# Minibinder design against a Pyrobaculum exonuclease domain-containing protein

Target sequence: MIAFDAEYTSLDPKNMRLVSFALVPIRDDVIKINQSIYVIVSQKSTGPSAKIHGIVGNMGIEEEEALSILYKHIVGNTLIVFTTIDIQFLKRVFGKKIKGLKYIDIAKWYLNYMSKKSWTELELQKGLSLETVVKNLGIDITNYIFHNSLLDAIHTALIYLKLKKLGIQMKEEKV

Starting binder: MIKEEAKEIVKELKKEFPNKKITRNQFIAFALAATARKLDTSINEKKFQEMLSYIMDEVRKYDQ

The predicted pose of the binder on its target:
């Protein structure tokens, strides 16, 4: 399973361009941050990509190359996403190539969990921001940095593991 | 070990990418990924928070 998060220039499908994405593997209930992929898209990349091992080519690359990396790593894997916006993006850029791709909508299953327990009206009204969900599940947010695809993908993975531990049977969906 | 590797990664990244048009948060995330890969280990939530804290502390030393 792989937690997927991306940042876009716009949520409008006509103007949506990839800014960055992250893929964070989960294997045997362990978050494999050391096997994560974090890519930052640049309008123009000049000079070498990062020379730090494991992220070479992950900073300042063209969108077409970034999408090639993304496709290569999602094929044959079940994705975990916090919102279906990320799935809608994949459908737009890959089309039929990702037909049958499996995913878990983690926000949907958080709502399923919340509907089974009594909680305050304030908690319901805050909606489903990633920050609110992380806080409500008691996940440590001391150093949380919002609006970064890598950090958000890691927290998406943490939410998944927490809901699983709470006994929520999260079902896969297909593209 | 985590602290020392995080310091070295941040220092190396500052040298490699002077004047790059990336955000501070993107820099921190990149440093996190690089540190985790160099240590070649899976980490739990506690180790993740420690690694991130050391990176953020190191980055703060370079803020003007």
């Amino acid at each position: 399973m792989i937690a997927f998060d991306a940042e876009y220039t716009s949520l409008d499908p006509k103007n949506m361009r990839l800014v960055s994405f992250a893929l964070v593997p989960i294997r045997d209930d362990v978050i494999k941050i050391n096997q994560s992929i974090y890519v930052i898209v640049s309008q123009k990349s000049t000079g070498p990509s990062a020379k730090i091992h494991g992220i070479v080519g992950n900073m300042g690359i063209e969108e077409e190359e970034a999408l090639s990396i993304l496709y290569k790593h999602i094929v044959g894997n079940t994705l975990i996403v916090f919102t279906t916006i990320d799935i809608q993006f994949l459908k737009r850029v890959f089309g039929k190539k990702i037909k049958g791709l499996k995913y878990i909508d983690i926000a949907k299953w958080y709502l399923n969990y919340m509907s089974k327990k009594s909680w305050t009206e304030l908690e319901l009204q805050k909606g489903l921001s990633l920050e609110t969900v992380v806080k409500n599940l008691g996940i440590d947010i001391t150093n949380y940095i919002f609006h970064n695809s890598l950090l958000d993908a890691i927290h998406t993975a943490l939410i998944y593991l927490k809901l699983k531990k709470l006994g929520i049977q999260m079902k896969e969906e297909k593209v | 070990m985590i602290k020392e590797e995080a310091k070295e990664i941040v220092k190396e990244l500052k040298k490699e990418f002077p004047n790059k048009k990336i955000t501070r948060n993107q820099f921190i995330a990149f440093a996190l990924a690089a540190t985790a890969r160099k240590l070649d280990t899976s980490i739990n939530e506690k180790k993740f928070q420690e690694m991130l804290s050391y990176i953020m502390d190191e980055v703060r030393k370079y803020d003007q």

All structures and binding changes described here were computational predictions, not experimental observations.

## 1. Ala29 to Ile, Phe30 to Arg, Glu45 to Met

Binder Ala29 packed against target Tyr38 and Leu150, and Phe30 against target Tyr38, Asn58 and Met59. Glu45 touched target Leu158 and hydrogen-bonded to the Asp140 backbone. With these substitutions, much predicted affinity was lost. No reliable pose emerged, leaving the cause unresolved.

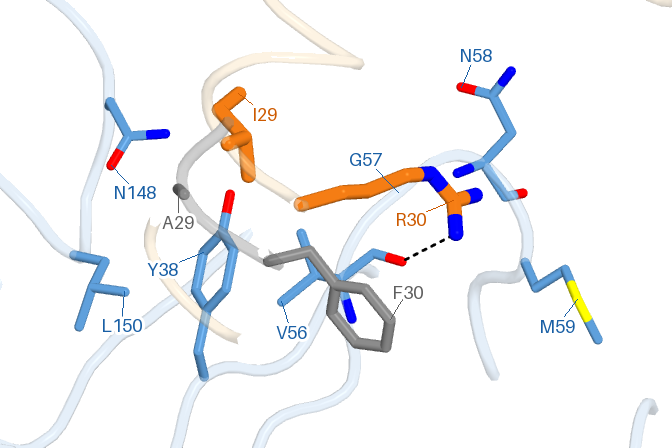
Phe30 to Arg and Ala29 to Ile near target Tyr38, Met59 and Leu150, with old side chains gray, new ones orange and target residues blue. In every panel, a dashed line is a polar contact in that particular model; a bond that most other predictions lack is treated as absent in the text.

## 2. Asn25 to Gln, Ala29 to Leu, Phe48 to Tyr

Besides Ala29, this variant replaced Asn25, which contacted target Ile145 and Asn148, and Phe48, which lay against target Ile33, Leu151, Ile154 and His155. The predicted verdict was a severely impaired binder. It again could not be placed confidently; enlarging Ala29 was a shared suspect.

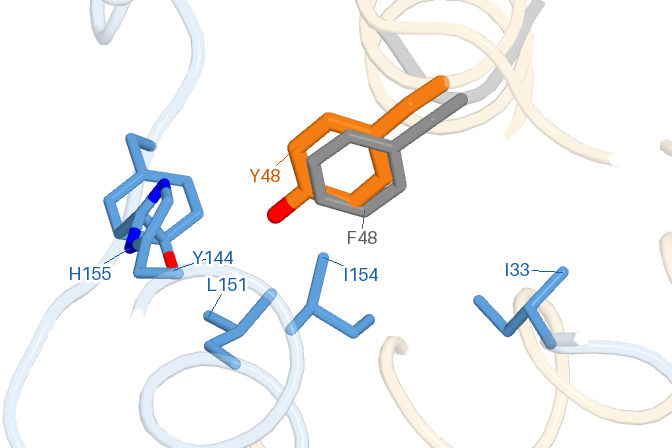
Phe48 to Tyr near target Ile33, Leu151, Ile154 and His155.

## 3. Ala36 to Met

Binder Ala36 rested on target Ile33 and Asn34. Methionine gave a worse binder in the model. It kept target Ile33 and reached Ile154 but left Asn34, suggesting that a long side chain fitted this site less well.

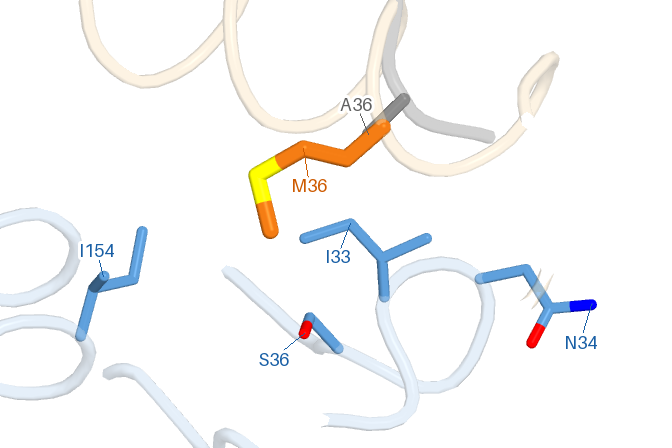
Ala36 to Met near target Ile33, Asn34 and Ile154.

## 4. Phe30 to Leu, Ala33 to Gly, Phe48 to Ala

Both binder phenylalanines packed broadly, while Ala33 only grazed target Ser36 and Leu150. The predicted interaction suffered. Leu30 touched target Tyr38 and Ile40, but Gly33 and Ala48 made scant contact. Lost hydrophobic packing, especially at position 48, was a plausible cause.

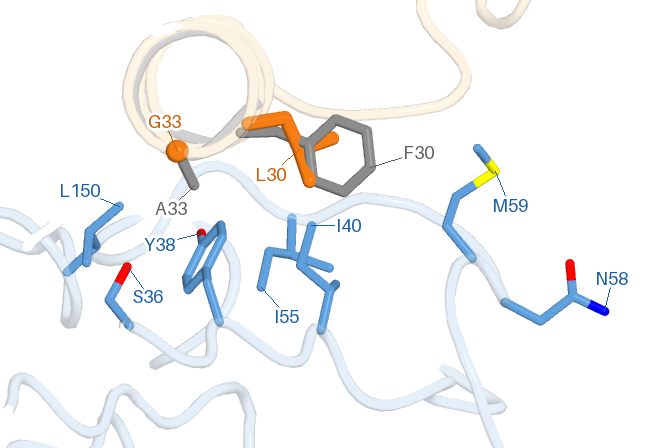
Phe30 to Leu and Ala33 to Gly near target Ser36, Tyr38, Ile40 and Leu150.

## 5. Ile28 to Phe, Ala36 to Asp, Arg37 to His

Binder Ile28 touched target Ile145, and Ala36 target Ile33 and Asn34. Arg37 hydrogen-bonded to the target's Ser36 backbone and lay against His53 and Gly54. These substitutions cost predicted affinity. The pose shifted: Phe28 met target Leu151, Asp36 bonded to target Asn34, and His37 made little contact. Losing arginine's reach may have contributed.

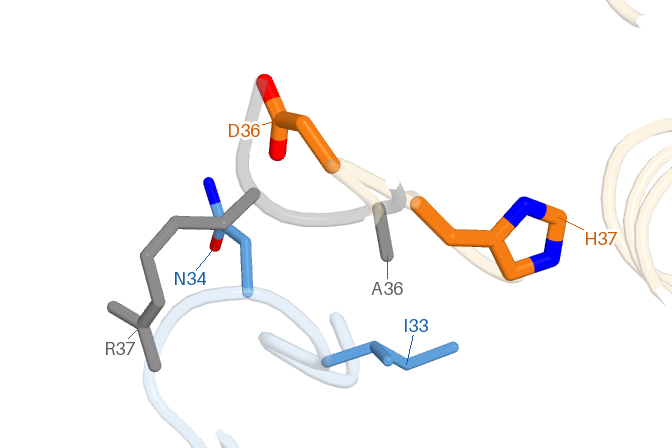
Arg37 to His and Ala36 to Asp near target Ile33 and Asn34, with the old binder superimposed on the new pose.

## 6. Ala29 to Ser, Thr41 to Ile, Gln49 to Asn

Binder Ala29 sat against target Tyr38 and Leu150, Thr41 brushed target Asn34, and Gln49 hydrogen-bonded to target Asp140 and Asn143. The model's verdict was an impaired binder. Ser29 kept its packing and added a hydrogen bond to target Asn148, Ile41 formed a backbone bond with target Asn34, and Asn49 lost the bond to target Asp140. A hydroxyl among hydrophobic neighbors may have been costly, though it was not tested alone.

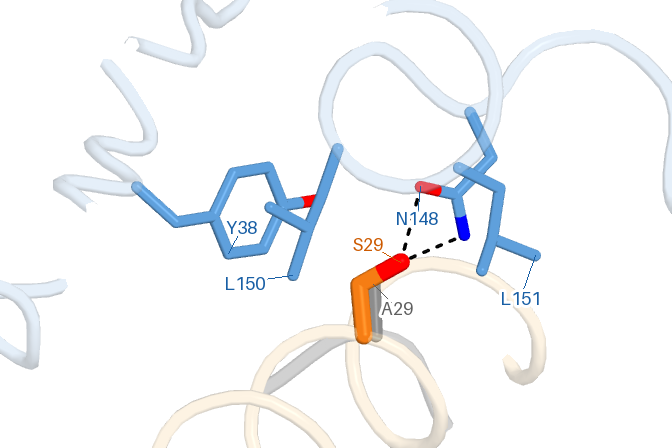
Ala29 to Ser near target Tyr38, Asn148 and Leu150.

## 7. Ala33 to Gln

Binder Ala33, in the second helix, only skimmed target Ser36 and Leu150. Glutamine gave a far better predicted binder, which became the parent. Gln33 hydrogen-bonded to both the backbone and side chain of target Ser36 and packed against Leu150. It probably filled a gap while its amide satisfied the strand's polar groups.

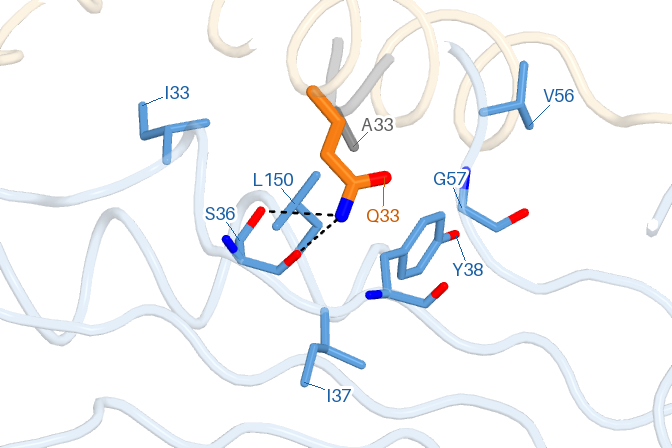
Ala33 to Gln near target Ser36, Tyr38 and Leu150.

## 8. Asn25 to Gly, Thr41 to Ile, Ile43 to Val

Binder Asn25 contacted target Ile145, Phe146 and Asn148, while Thr41 had no stable partner. Ile43 packed on target Ile33 and shared a backbone hydrogen bond with Ile31. The modelled interaction benefited, and all three substitutions were carried forward.

Gly25 retained only the backbone bond to target Asn148, Val43 kept both contacts, and Ile41 grazed target Asn34. Elsewhere, binder Arg60 gained a hydrogen bond to target Asn143, while other contacts disappeared. No single substitution could be credited.

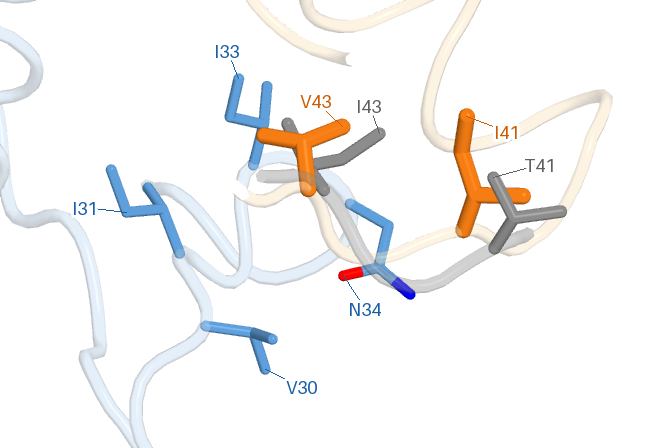
Ile43 to Val and Thr41 to Ile near target Ile31, Ile33 and Asn34.

## 9. Leu13 to Glu, Glu45 to Val, Leu52 to His

Binder Leu13 had no lasting target contact in this parent. Glu45 packed on target Ile139 and Leu158 and formed a salt bridge with Lys162; Leu52 touched target Asn143. Predicted affinity fell sharply. Val45 retained only target Leu158, although His52 added a bond to the target's Asn143 backbone. The missing salt bridge was one likely cause; Glu13 may also have disturbed the binder's fold.

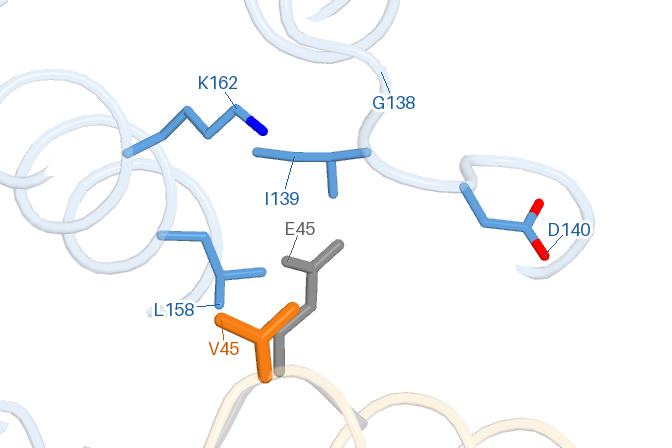
Glu45 to Val near target Ile139, Leu158 and Lys162.

## 10. Pro18 to Lys, Ser42 to Gly, Gln49 to Leu

Binder Pro18 made no regular contact, Ser42 touched target Val30 and hydrogen-bonded to Lys32, and Gln49 bonded to the target's Asp140 backbone. The computed verdict was an improved binder, and it became the parent. Lys18 stayed clear of the target, Gly42 made only faint contacts, and Leu49 packed on target Asp140. With hydrogen bonds lost, the contacts did not explain the gain.

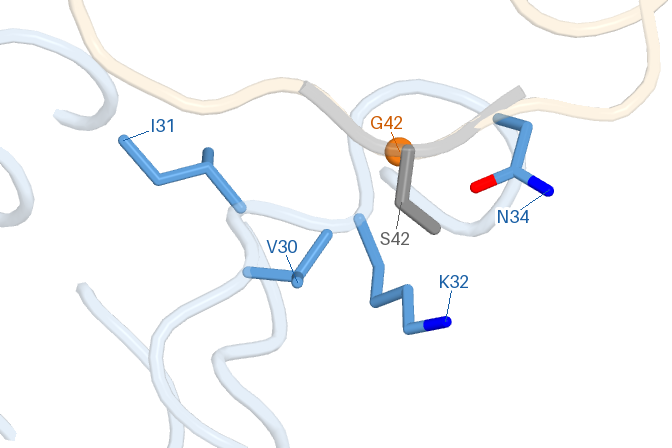
Ser42 to Gly near target Val30 and Lys32.

## 11. Ala29 to Leu

Binder Ala29 still nestled against target Tyr38 and Leu150. Leucine alone gave a far worse predicted binder. It left target Tyr38 and touched Asn148, Leu150 and Leu151, while binder Gly25 lost its backbone bond to target Asn148. The site appeared too tight, consistent with the earlier Ile29 and Leu29 variants.

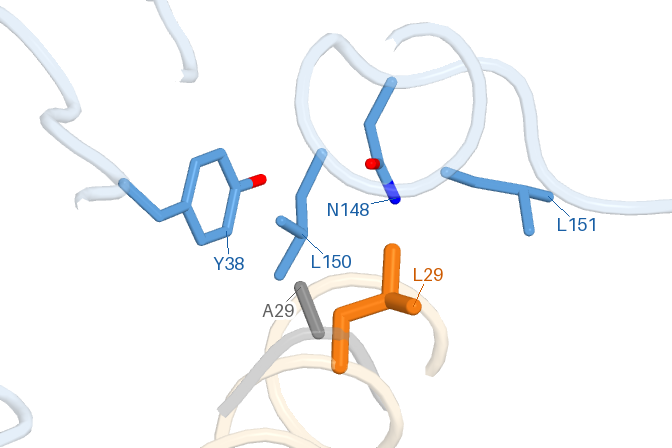
Ala29 to Leu near target Tyr38, Asn148, Leu150 and Leu151.

## 12. Phe17 to Leu, Phe30 to Met, Leu32 to Ile

Binder Phe17 touched target Val56, Phe30 covered target Tyr38, Ile40 and Met59, and Leu32 met target Leu151. The predicted interaction was essentially unaffected, so the parent stayed. Leu17 reached target Ile52, Met30 target Val56 and Met59, and Ile32 target Ile33. One set of hydrophobic contacts apparently replaced another.

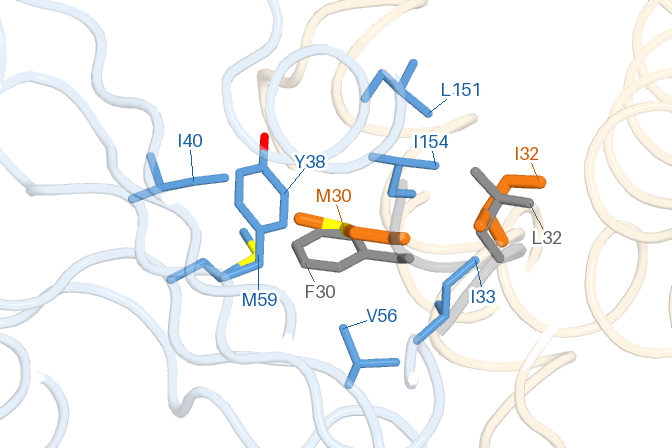
Phe30 to Met and Leu32 to Ile near target Ile33, Tyr38, Met59 and Leu151.

## 13. Leu32 to Ile

This variant changed only binder Leu32, the partner of target Leu151. Predicted affinity was neither clearly gained nor lost, and leucine was retained. Ile32 again switched to target Ile33, suggesting that either hydrophobic neighbor would serve.

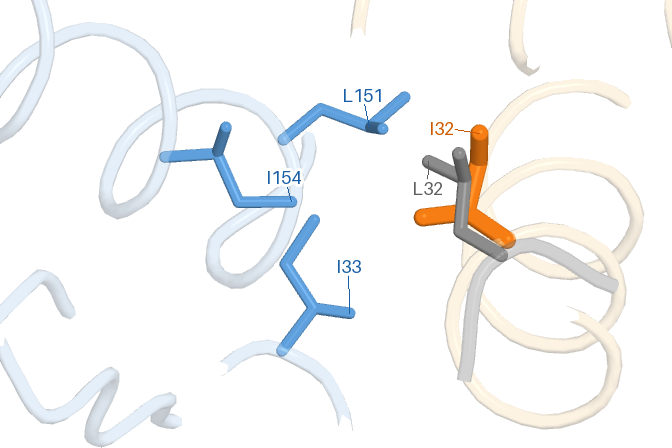
Leu32 to Ile near target Ile33 and Leu151.

## 14. Lys3 to Arg, Asn19 to Gly, Met56 to Val

Of these binder residues, only Met56 consistently touched the target, at Asn143 and Ile145. The model judged the variant roughly equivalent, and it was not adopted. Val56 kept only target Asn143, and binder Arg60 lost its bond to that residue, so these contacts seemed dispensable.

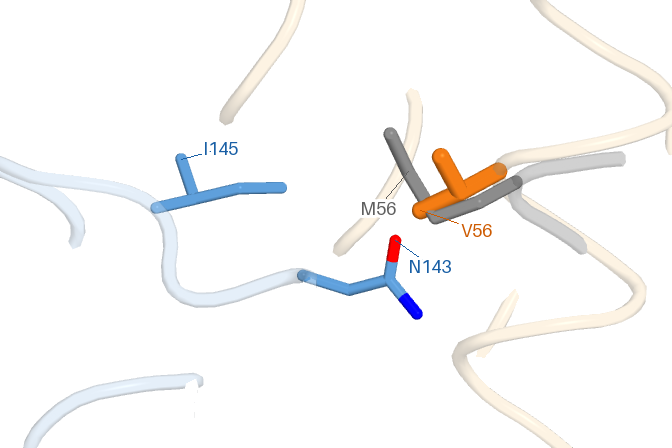
Met56 to Val near target Asn143 and Ile145.

## 15. Lys21 to Phe, Glu45 to Trp, Leu52 to Thr

Binder Lys21 lacked a stable contact, Glu45 paired with target Lys162, and Leu52 lay against target Asn143. The substitutions gave a much worse predicted binder. Trp45 preserved packing on target Ile139 and Leu158 without the salt bridge, and Thr52 scarcely reached target Asn143. This suggested that charge mattered at position 45, but, as in variant 9, Leu52 had changed too.

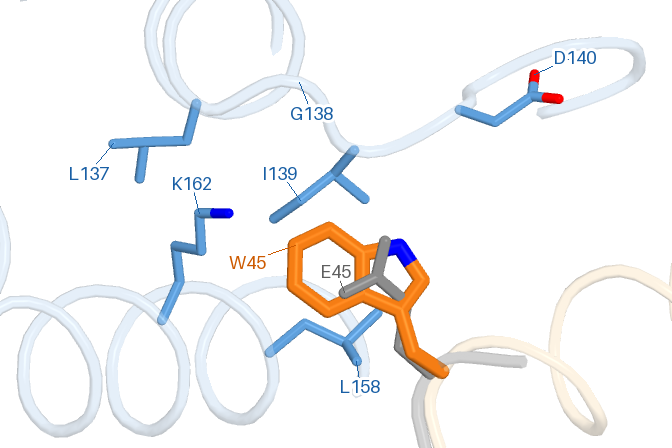
Glu45 to Trp near target Ile139, Leu158 and Lys162.

## 16. Gly25 to Tyr, Gln26 to Phe, Asp40 to Ser

Binder Gly25 made a backbone bond to target Asn148, Gln26 touched target Ile40, and Asp40 hydrogen-bonded to target Asn34. The computed interaction suffered. Tyr25 added bonds to the target backbone at His53, His147 and Asn148, and Phe26 spread onto target Tyr38, Gly54, Ile55 and Met59. Ser40 lost its hydrogen bond. That loss, or crowding by the rings, may have outweighed the added contacts.

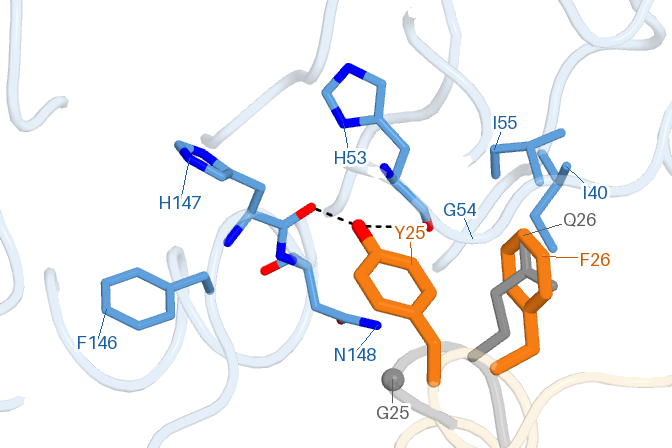
Gly25 to Tyr and Gln26 to Phe near target Ile40, His53, Gly54 and Asn148.

## 17. Gln33 to Met, Phe48 to Asn, Met56 to Ser

Binder Gln33 hydrogen-bonded to target Ser36, Phe48 packed on target Ile154, His155 and Leu158, and Met56 touched target Asn143 and Ile145. The substitutions caused a large predicted loss of affinity. Met33 lay against target Ser36, Tyr38 and Val56 without hydrogen bonding, Asn48 barely reached the target helix, and Ser56 kept only target Asn143. A polar anchor and a hydrophobic one had probably been lost together.

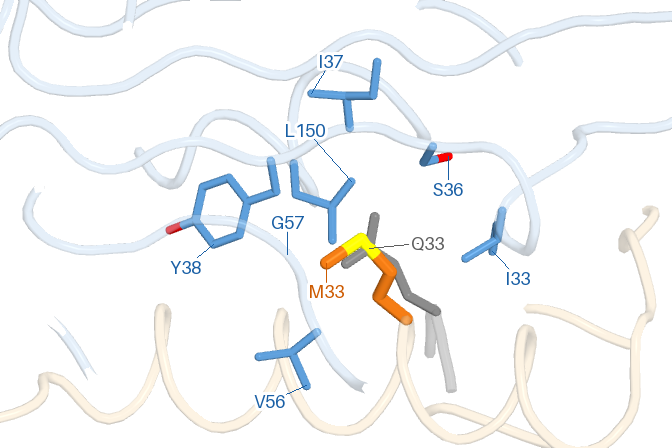
Gln33 to Met near target Ser36, Tyr38, Val56 and Leu150.

## What the predictions favored

Variant 10 was the best design, with a confidently modelled interface and far better predicted binding than the start. It combined Pro18 to Lys, Asn25 to Gly, Ala33 to Gln, Thr41 to Ile, Ser42 to Gly, Ile43 to Val and Gln49 to Leu.

Final binder: MIKEEAKEIVKELKKEFKNKKITRGQFIAFALQATARKLDIGVNEKKFLEMLSYIMDEVRKYDQ

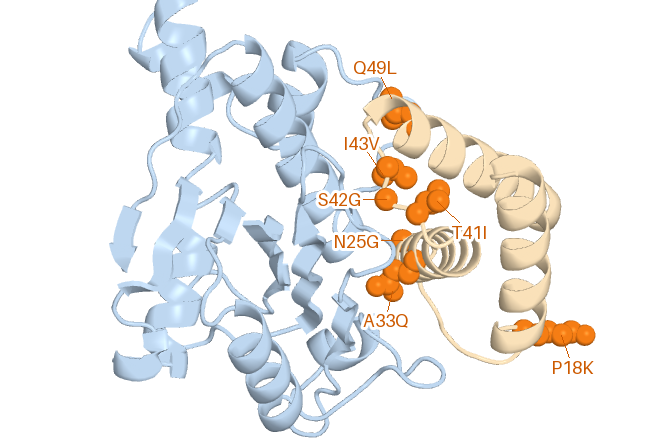
The final complex, with the target pale blue, the binder pale orange and side chains that differ from the start as orange spheres.

The best-supported preferences lay in the binder's second helix: glutamine at position 33 to hydrogen-bond with target Ser36, alanine at 29 against target Tyr38 and Leu150, and alanine at 36 beside target Ile33 and Asn34. Binder positions 30 and 32 accepted alternative hydrophobic residues, and 56 tolerated valine.

On evidence from combined substitutions only, the predictions also favored binder Phe48 against the target helix at Ile154, His155 and Leu158, Glu45 opposite target Lys162, Leu52 against target Asn143, and Arg37 reaching the target's Ser36 backbone. They argued against enlarging binder positions 29 or 36, shrinking Phe48, removing the charge at 45, or placing aromatic rings at both 25 and 26. Extra contacts alone did not reliably improve predicted binding.